Reshaping a minibinder against a ketosteroid isomerase-like protein

The target was a ketosteroid isomerase-like protein from Bacteroidota: MNTAQRNKECTLAFLKALEEMNAQKVADLFAENGKHINPYASGLFSEGAEGKDAIKAYWEPVFPNFEKMEFPVEEIYAMEDPSIVFTKFKGRIKLPNDAGWYENDYYATFKFDEEGKITEYVEIFNPITAARGFGLLDQIK

The starting design was a three-helix binder of 65 residues: MTEEEARKLLRALRRAIQFFGPALNEDFVRRLLEKVRPSIGPEDEEEFEAARREFERYVEIRRRR

Here is the predicted structure of the unmutated complex.
Amino acid sequence: MNTAQRNKECTLAFLKALEEMNAQKVADLFAENGKHINPYASGLFSEGAEGKDAIKAYWEPVFPNFEKMEFPVEEIYAMEDPSIVFTKFKGRIKLPNDAGWYENDYYATFKFDEEGKITEYVEIFNPITAARGFGLLDQIK
Amino acid sequence: MTEEEARKLLRALRRAIQFFGPALNEDFVRRLLEKVRPSIGPEDEEEFEAARREFERYVEIRRRR
């Protein structure tokens, strides 16, 4: 399997680990000093997490609050530099007690080391969608 | 702000804390808790303290790495 194919499969494994709500599997895909970066955190969200342990701590505490997570991939590309994968996916999280779904659109880049570990995950989502969905839109101005 | 406006904002903030946890910006959450606090009536004090404690638990979890 070539580098581009391996890295695309690792990207899909990351999204699958999120759907499984398994924070250890998510963290295991990262290099020891791998980074999760939110450049459009927009004051509402954390700008990310650095290191495997911080990435696990980023996800693990909230998974019990969710009934279901889905991250269907719409587009995935290994770039001209095959250490970089670009993807477009949707996120849908089912809230408990018939409270419906939280949905957002994502664009992301993944950078990989030679061992196929994620060194950098850049997540772009719509912070307006999140703020509106939780009644906080007027608070991020 | 009125007590009713503060209650609504507190409940919105608490839902976000429970849903996003460590993914929320710490300063954002603290600023909103401080913003609503002067307008929280006696009937809402328990909910305010619950939201604050839920948030601080996530902050502690994140900082222990």
């Amino acid at each position: 399997m070539n580098t581009a194919q391996r890295n695309k499969e690792c990207t899909l494994a990351f999204l699958k680990a999120l759907e499984e709500m398994n924070a250890q599997k998510v963290a295991d895909l990262f290099a020891e000093n791998g980074k999760h970066i939110n450049p459009y955190a927009s004051g509402l969200f954390s700008e990310g997490a650095e290191g495997k342990d911080a990435i696990k701590a980023y996800w693990e505490p909230v998974f019990p609050n969710f009934e279901k997570m889905e991250f269907p991939v719409e587009e995935i590309y290994a770039m001209e530099d095959p250490s970089i994968v670009f993807t477009k996916f949707k996120g849908r999280i089912k809230l408990p007690n018939d409270a419906g779904w939280y949905e957002n659109d994502y664009y992301a880049t993944f950078k990989f080391d030679e061992e196929g570990k994620i060194t950098e995950y850049v997540e772009i989502f719509n912070p307006i969608t999140a703020a509106r969905g939780f009644g906080l839109l007027d608070q991020i101005k | 702000m009125t007590e009713e406006e503060a209650r609504k904002l507190l409940r919105a903030l608490r839902r976000a804390i429970q849903f996003f946890g460590p993914a929320l910006n710490e300063d954002f959450v603290r600023r909103l808790l401080e913003k609503v606090r002067p307008s929280i009536g006696p009937e809402d004090e328990e909910e305010f303290e619950a939201a604050r404690r839920e948030f601080e638990r996530y902050v502690e979890i994140r900082r222990r790495r």

The site combined a target loop, Gly43 to Ser46, a helical stretch from Asp53 to Asn65, and a hydrophobic patch including Phe66, Leu95 and Phe134, with Gln139 to one side. Every structure, gain, loss and tie described here came from computation, not measurement. Each candidate made substitutions in the best binder so far, the working design, and was compared with it.

The first candidate combined F19W and F28Y, and computed binding went down sharply. In the hydrophobic patch, the binder's Trp19 gave up the target's Ile93 and Tyr102 and reached Pro96. Its Tyr28 lost the target's Leu136 and Ile140 but hydrogen-bonded to the Gln139 backbone. Either larger ring may have fitted poorly.

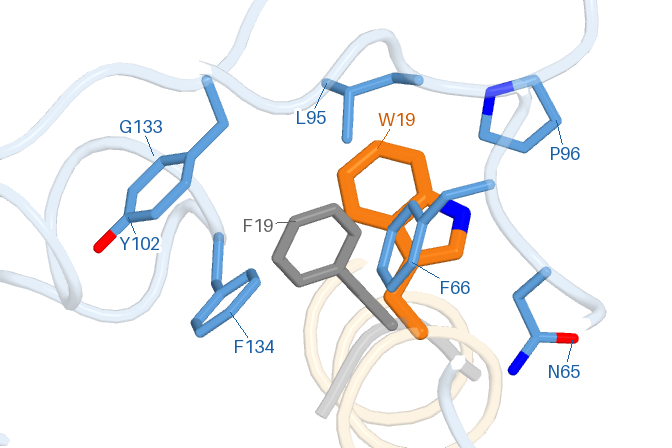
F19W, with the old side chain in gray, the new in orange, and target residues including Phe66, Leu95 and Phe134 in blue. These views use one predicted model apiece and draw its polar contacts as dashes; the text counts only contacts that most of the models share.

With N25S and R31S, computed binding held level. In the binder's loop, Ser25 kept the backbone hydrogen bond to target Leu44, which needs no particular side chain. Binder Ser31 dropped the arginine's bond to the target's Gln139 backbone, suggesting that it was dispensable.

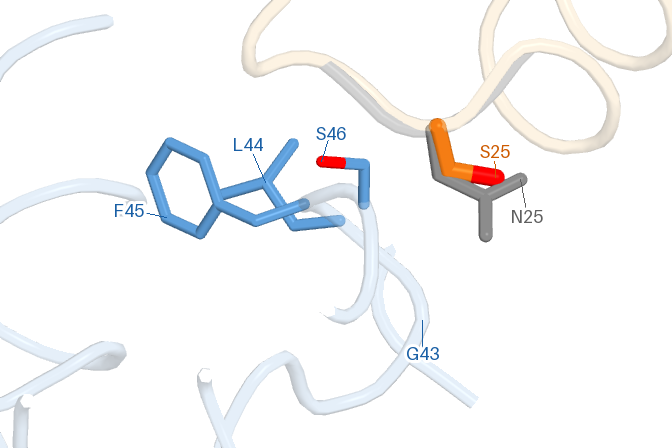
N25S beside target Gly43, Leu44, Phe45 and Ser46.

L9A with K35I sent computed binding far down. The binder's Ala9, in the first helix, still touched target Gln139, but Ile35, in the second, could not replace the lysine's hydrogen bond to it. Binder Phe28 also lost target Leu136, so this flank may have loosened.

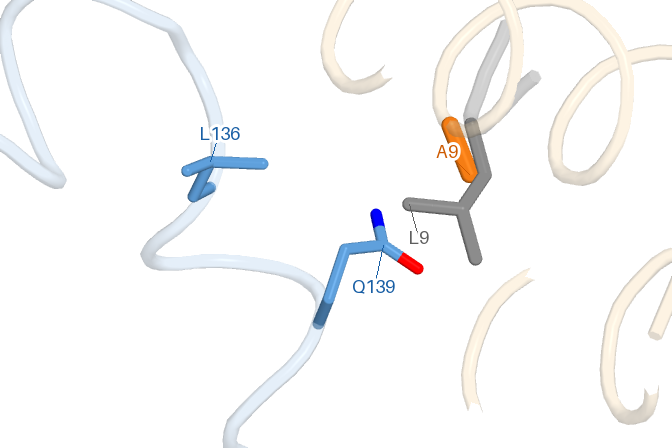
L9A with target Leu136 and Gln139.

Next came L24I and K35T, and computed binding went down steeply. The binder's Leu24 had rested against target Phe45, whereas isoleucine, which branches nearer the backbone, only grazed that loop. Binder Thr35 lost the bond to target Gln139. Either loss could have been responsible.

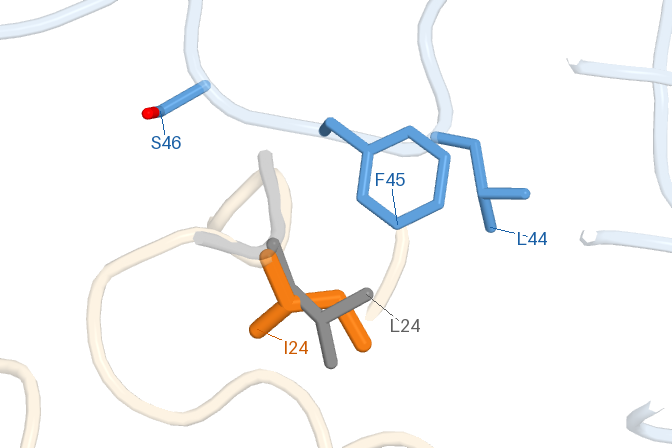
L24I near target Leu44, Phe45 and Ser46.

For F28M with R31G, computed binding went down. The binder's Phe28 had spanned target Leu44, Leu136, Gln139 and Ile140; methionine retained only Leu44. Binder Gly31 made no lasting contact and, being flexible, may have weakened the second helix.

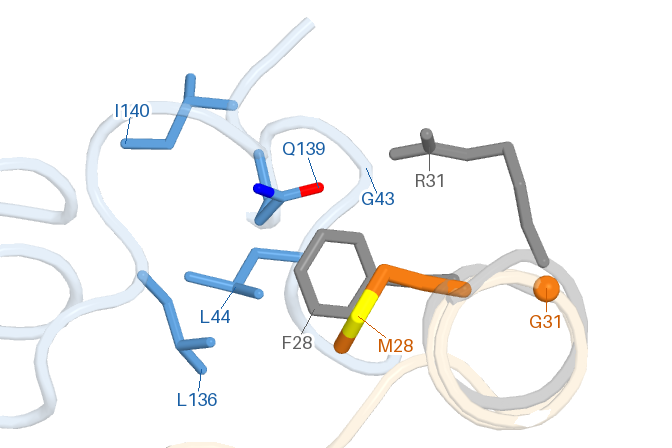
F28M and R31G with target Leu44, Leu136, Gln139 and Ile140.

L13D and R62Q together drove computed binding far down. The binder's Leu13 and Arg62 had only brushed target Leu136 and Ser46, respectively, and the new complex could not be placed reliably. A charge replacing leucine might have disturbed the binder's fold, but the contacts gave no answer.

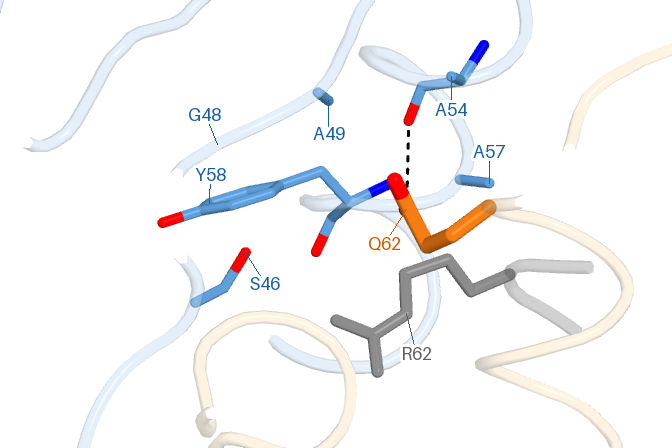
R62Q near target Ser46, Ala54 and Ala57.

Computed binding went down with F19Y and R31Q. The binder's Tyr19 shifted from target Ile93 and Tyr102 toward Asn65 and Pro96, while its Gln31 lost the bond to target Gln139. Since the serine candidate had tolerated that loss, the likelier culprit was a hydroxyl in the hydrophobic patch.

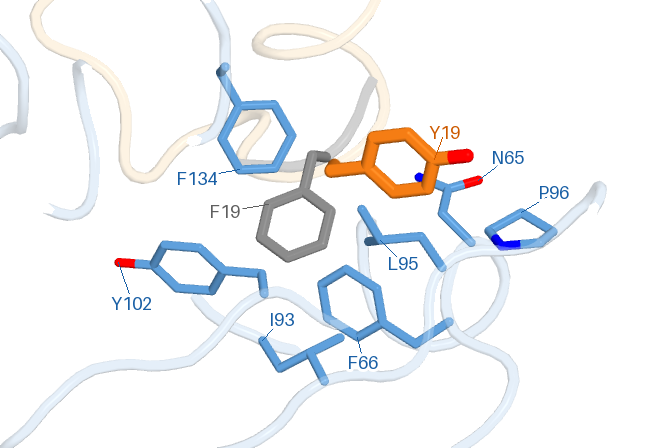
F19Y among target Asn65, Phe66, Ile93, Pro96 and Tyr102.

R65A, at the binder's C-terminus, made computed binding go up, and this became the working design. Arginine had lain against target Asp53 and Ala54, which alanine merely skimmed. Binder Arg62 gained a hydrogen bond to target Ser46, but binder Arg31 and Tyr58 lost theirs, so the contacts did not clearly explain the gain.

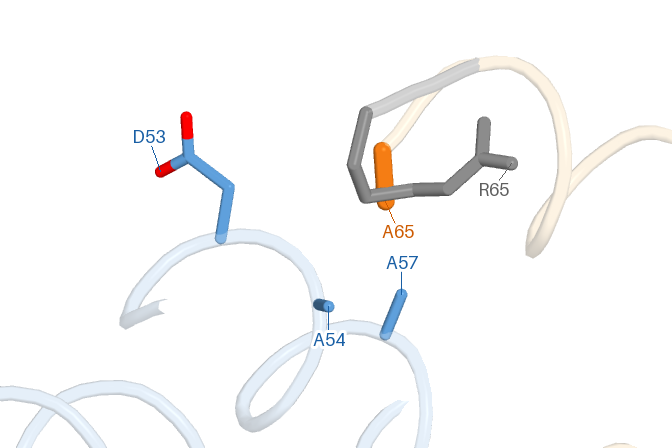
R65A beside target Asp53, Ala54 and Ala57.

S39D left computed binding about where it was. Neither serine nor aspartate at this spot in the binder's second helix made lasting contact with the target, which probably explains why the charge was tolerated.

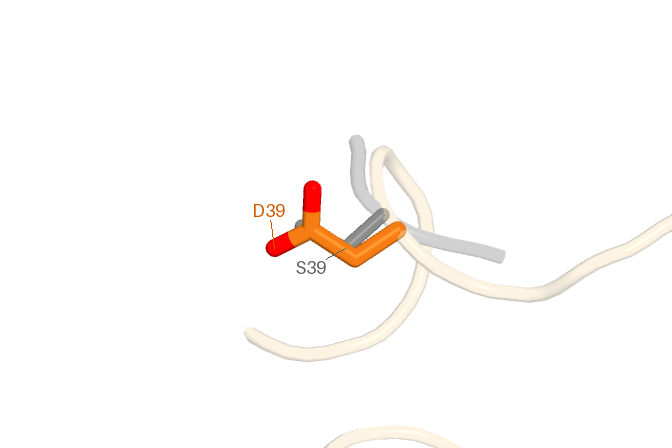
S39D, with no target residue close enough to be drawn.

With R62M, computed binding went up, and the substitution was carried forward. In the binder's third helix, Arg62 had hydrogen-bonded to target Ser46 and the Gly48 backbone. Methionine settled instead against target Ala54 and Ala57. Covering those methyl groups was plausibly worth more than polar bonds that compete with water.

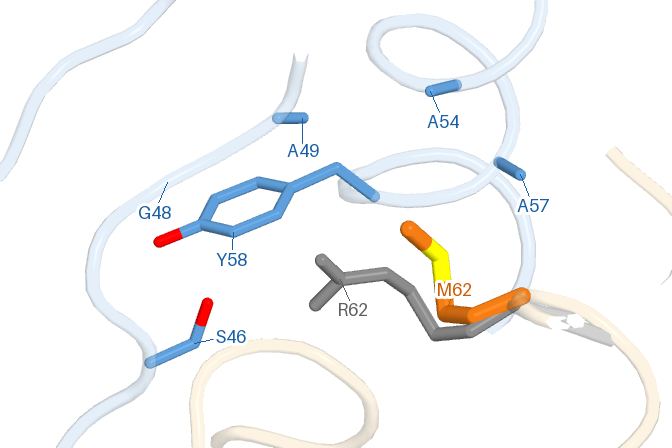
R62M with target Ser46, Gly48, Ala54 and Ala57.

A12H, F19D and K35M came together, and computed binding went down heavily. No dependable arrangement of the complex emerged. Binder Asp19 would put a charge in the hydrophobic patch, a likely penalty, but His12 also added bulk near target Leu136, and Met35 removed the group that bonded to target Gln139.

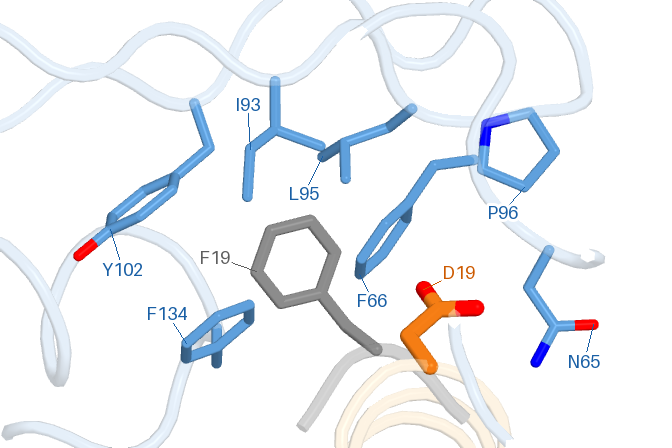
F19D with target Phe66, Ile93, Leu95 and Phe134.

F19V alone made little difference to computed binding. The binder's Val19 kept target Phe66, Leu95 and Phe134 while giving up Ile93 and Tyr102. Those lost contacts were therefore unlikely to explain the tryptophan and tyrosine results by themselves; extra bulk or polarity seemed more plausible. Phenylalanine stayed.

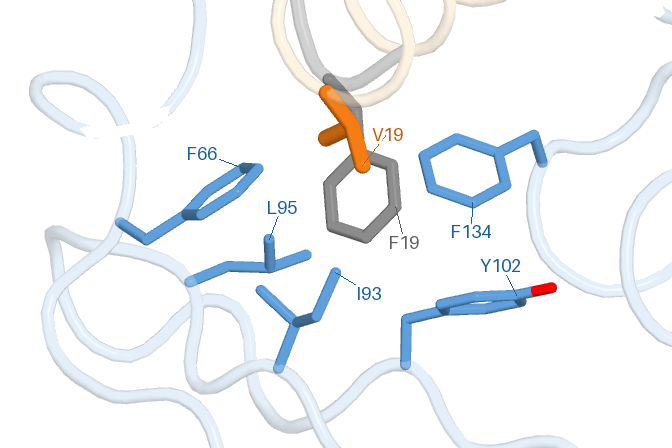
F19V among target Phe66, Ile93, Leu95, Tyr102 and Phe134.

After L13I, computed binding was essentially unchanged. Both side chains at this position in the binder's first helix only brushed target Leu136, and the exchange preserved size and hydrophobicity.

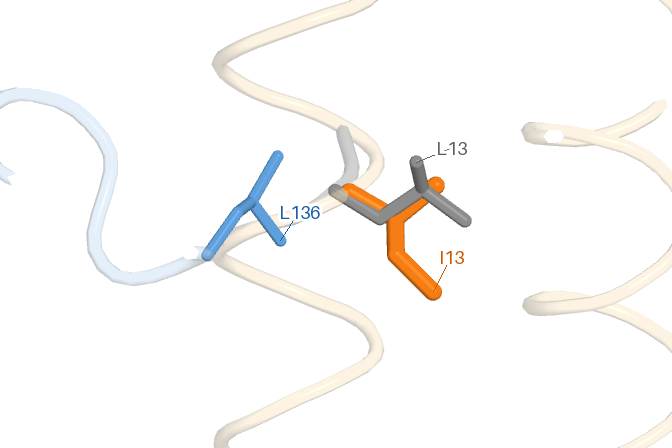
L13I near target Leu136.

A23I made computed binding go down. Like alanine, the binder's Ile23 touched target Tyr58 and formed a backbone hydrogen bond with Ser46, and it also reached target Phe45 and Trp59. Meanwhile the binder's own Tyr58 lost target Val62. The added contacts may have reflected crowding of the loop.

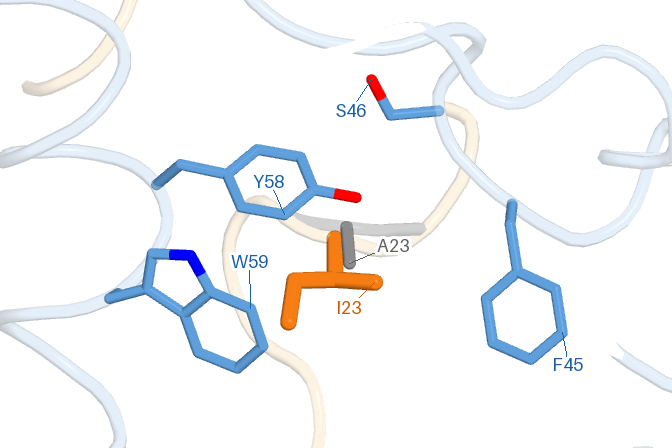
A23I with target Phe45, Ser46, Tyr58 and Trp59.

Under Q18I and F28N, computed binding went up, and both joined the working design. The binder's Ile18 kept the backbone hydrogen bond to target Asn65 and added side-chain contact with it. Binder Asn28 gave up target Leu136 and Gln139, stayed against Leu44, and hydrogen-bonded to the Gly43 backbone. Neither substitution could be credited alone, but an aromatic ring at 28 was evidently optional.

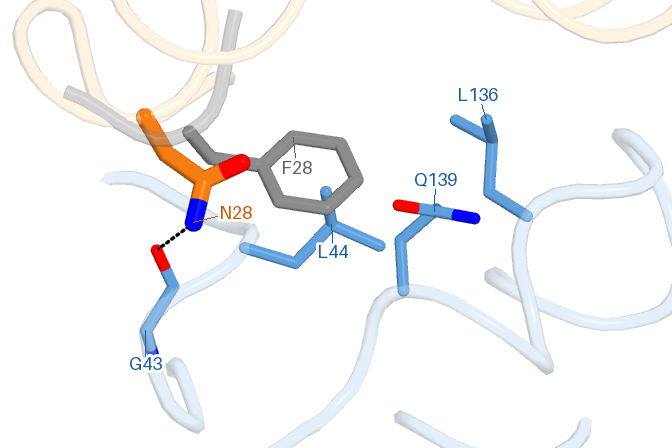
F28N with target Gly43, Leu44, Leu136 and Gln139.

Computed binding hardly moved with A23G. The binder's Gly23 lost contact with target Tyr58 but preserved the backbone bond to Ser46. Taken with the isoleucine result, this suggested that the position mainly contributed its backbone and had little spare room.

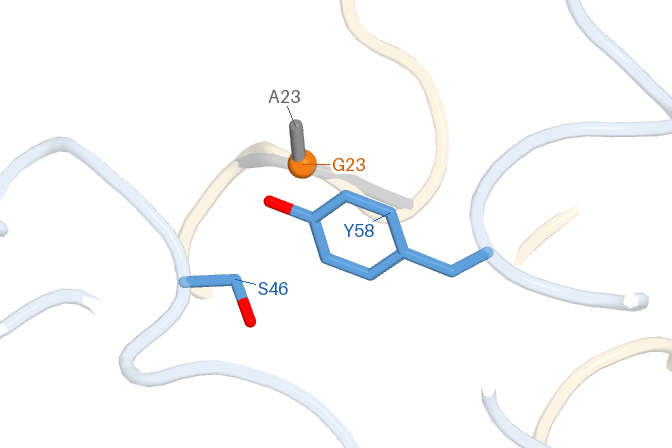
A23G beside target Ser46 and Tyr58.

N28S, R31K and R57K made computed binding go up, and all were kept. The binder's Ser28 maintained the bond to the target's Gly43 backbone. Binder Arg31 had sat near the likewise positive target Lys141, and binder Arg57 had grazed target Pro61; neither new lysine made lasting contact. Reduced repulsion may have helped, although lysine is also positive and no substitution was tested separately.

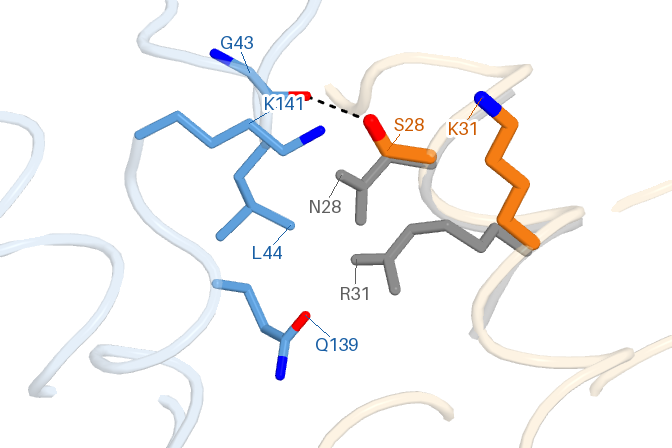
N28S and R31K with target Gly43, Leu44, Gln139 and Lys141.

With F19W, G21T and P22Y, computed binding went down a long way. The binder's Trp19 left target Phe66, Ile93, Tyr102 and Phe134, lying instead against Leu95, Pro96 and Ala99. In the binder's loop, Thr21 only skimmed target Val62, as glycine had, while Tyr22 lost target Pro61 and reached Trp59, Val62 and Phe66. The large rings may have competed for space, and replacing glycine and proline may have distorted the turn.

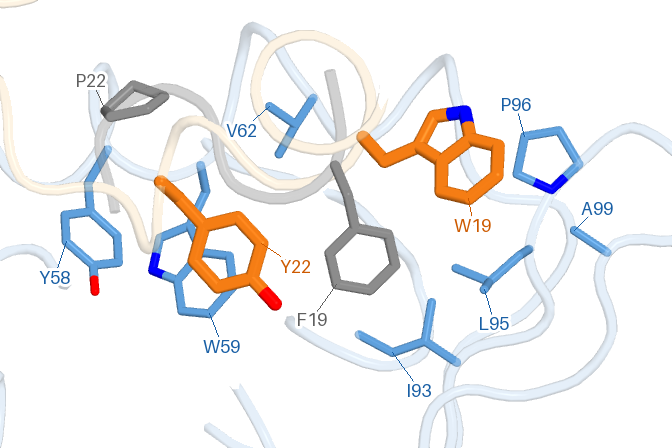
F19W and P22Y with target Tyr58, Trp59, Val62, Leu95 and Pro96.

The best design overall carried Q18I, F28S, R31K, R57K, R62M and R65A. Its computed binding was far above that of the start, and its interface was predicted with confidence.

Its sequence was: MTEEEARKLLRALRRAIIFFGPALNEDSVRKLLEKVRPSIGPEDEEEFEAARREFEKYVEIMRRA

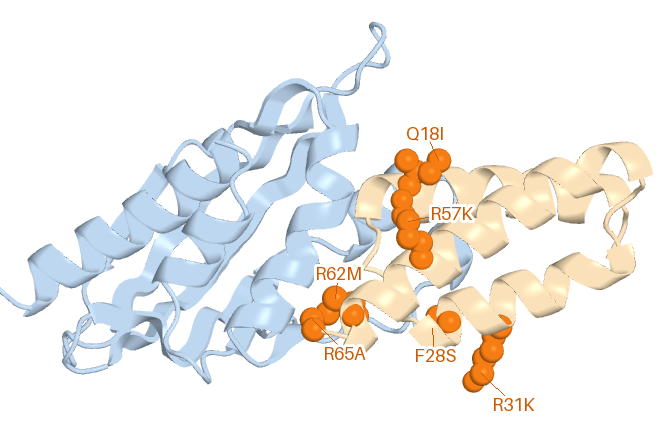
The whole final complex, with the target in pale blue, the binder in pale orange, and side chains that differ from the start as orange spheres.

For this target, the predictions favored a hydrophobic residue at binder position 19, phenylalanine or valine, against target Phe66, Leu95 and Phe134, with binder Phe20 alongside. They favored a loop whose backbone at binder positions 23 and 25 bonded to target Ser46 and Leu44, with alanine or glycine at 23 and leucine retained at 24. Methionine at binder position 62 suited target Ala54 and Ala57, and alanine did better than arginine at 65. Isoleucine at binder position 18, against target Asn65, and a small polar residue at 28, bonding to target Gly43, were favored as parts of combinations.

The predictions argued against bulk at binder position 23. Less certainly, because other substitutions came along, they disfavored larger or polar residues at 19, a charge at 13, and replacing Gly21 and Pro22. Every candidate that replaced the binder's Lys35 also fared far worse, so the predictions leaned toward keeping it, even though its hydrogen bond to target Gln139 was not among the best design's contacts.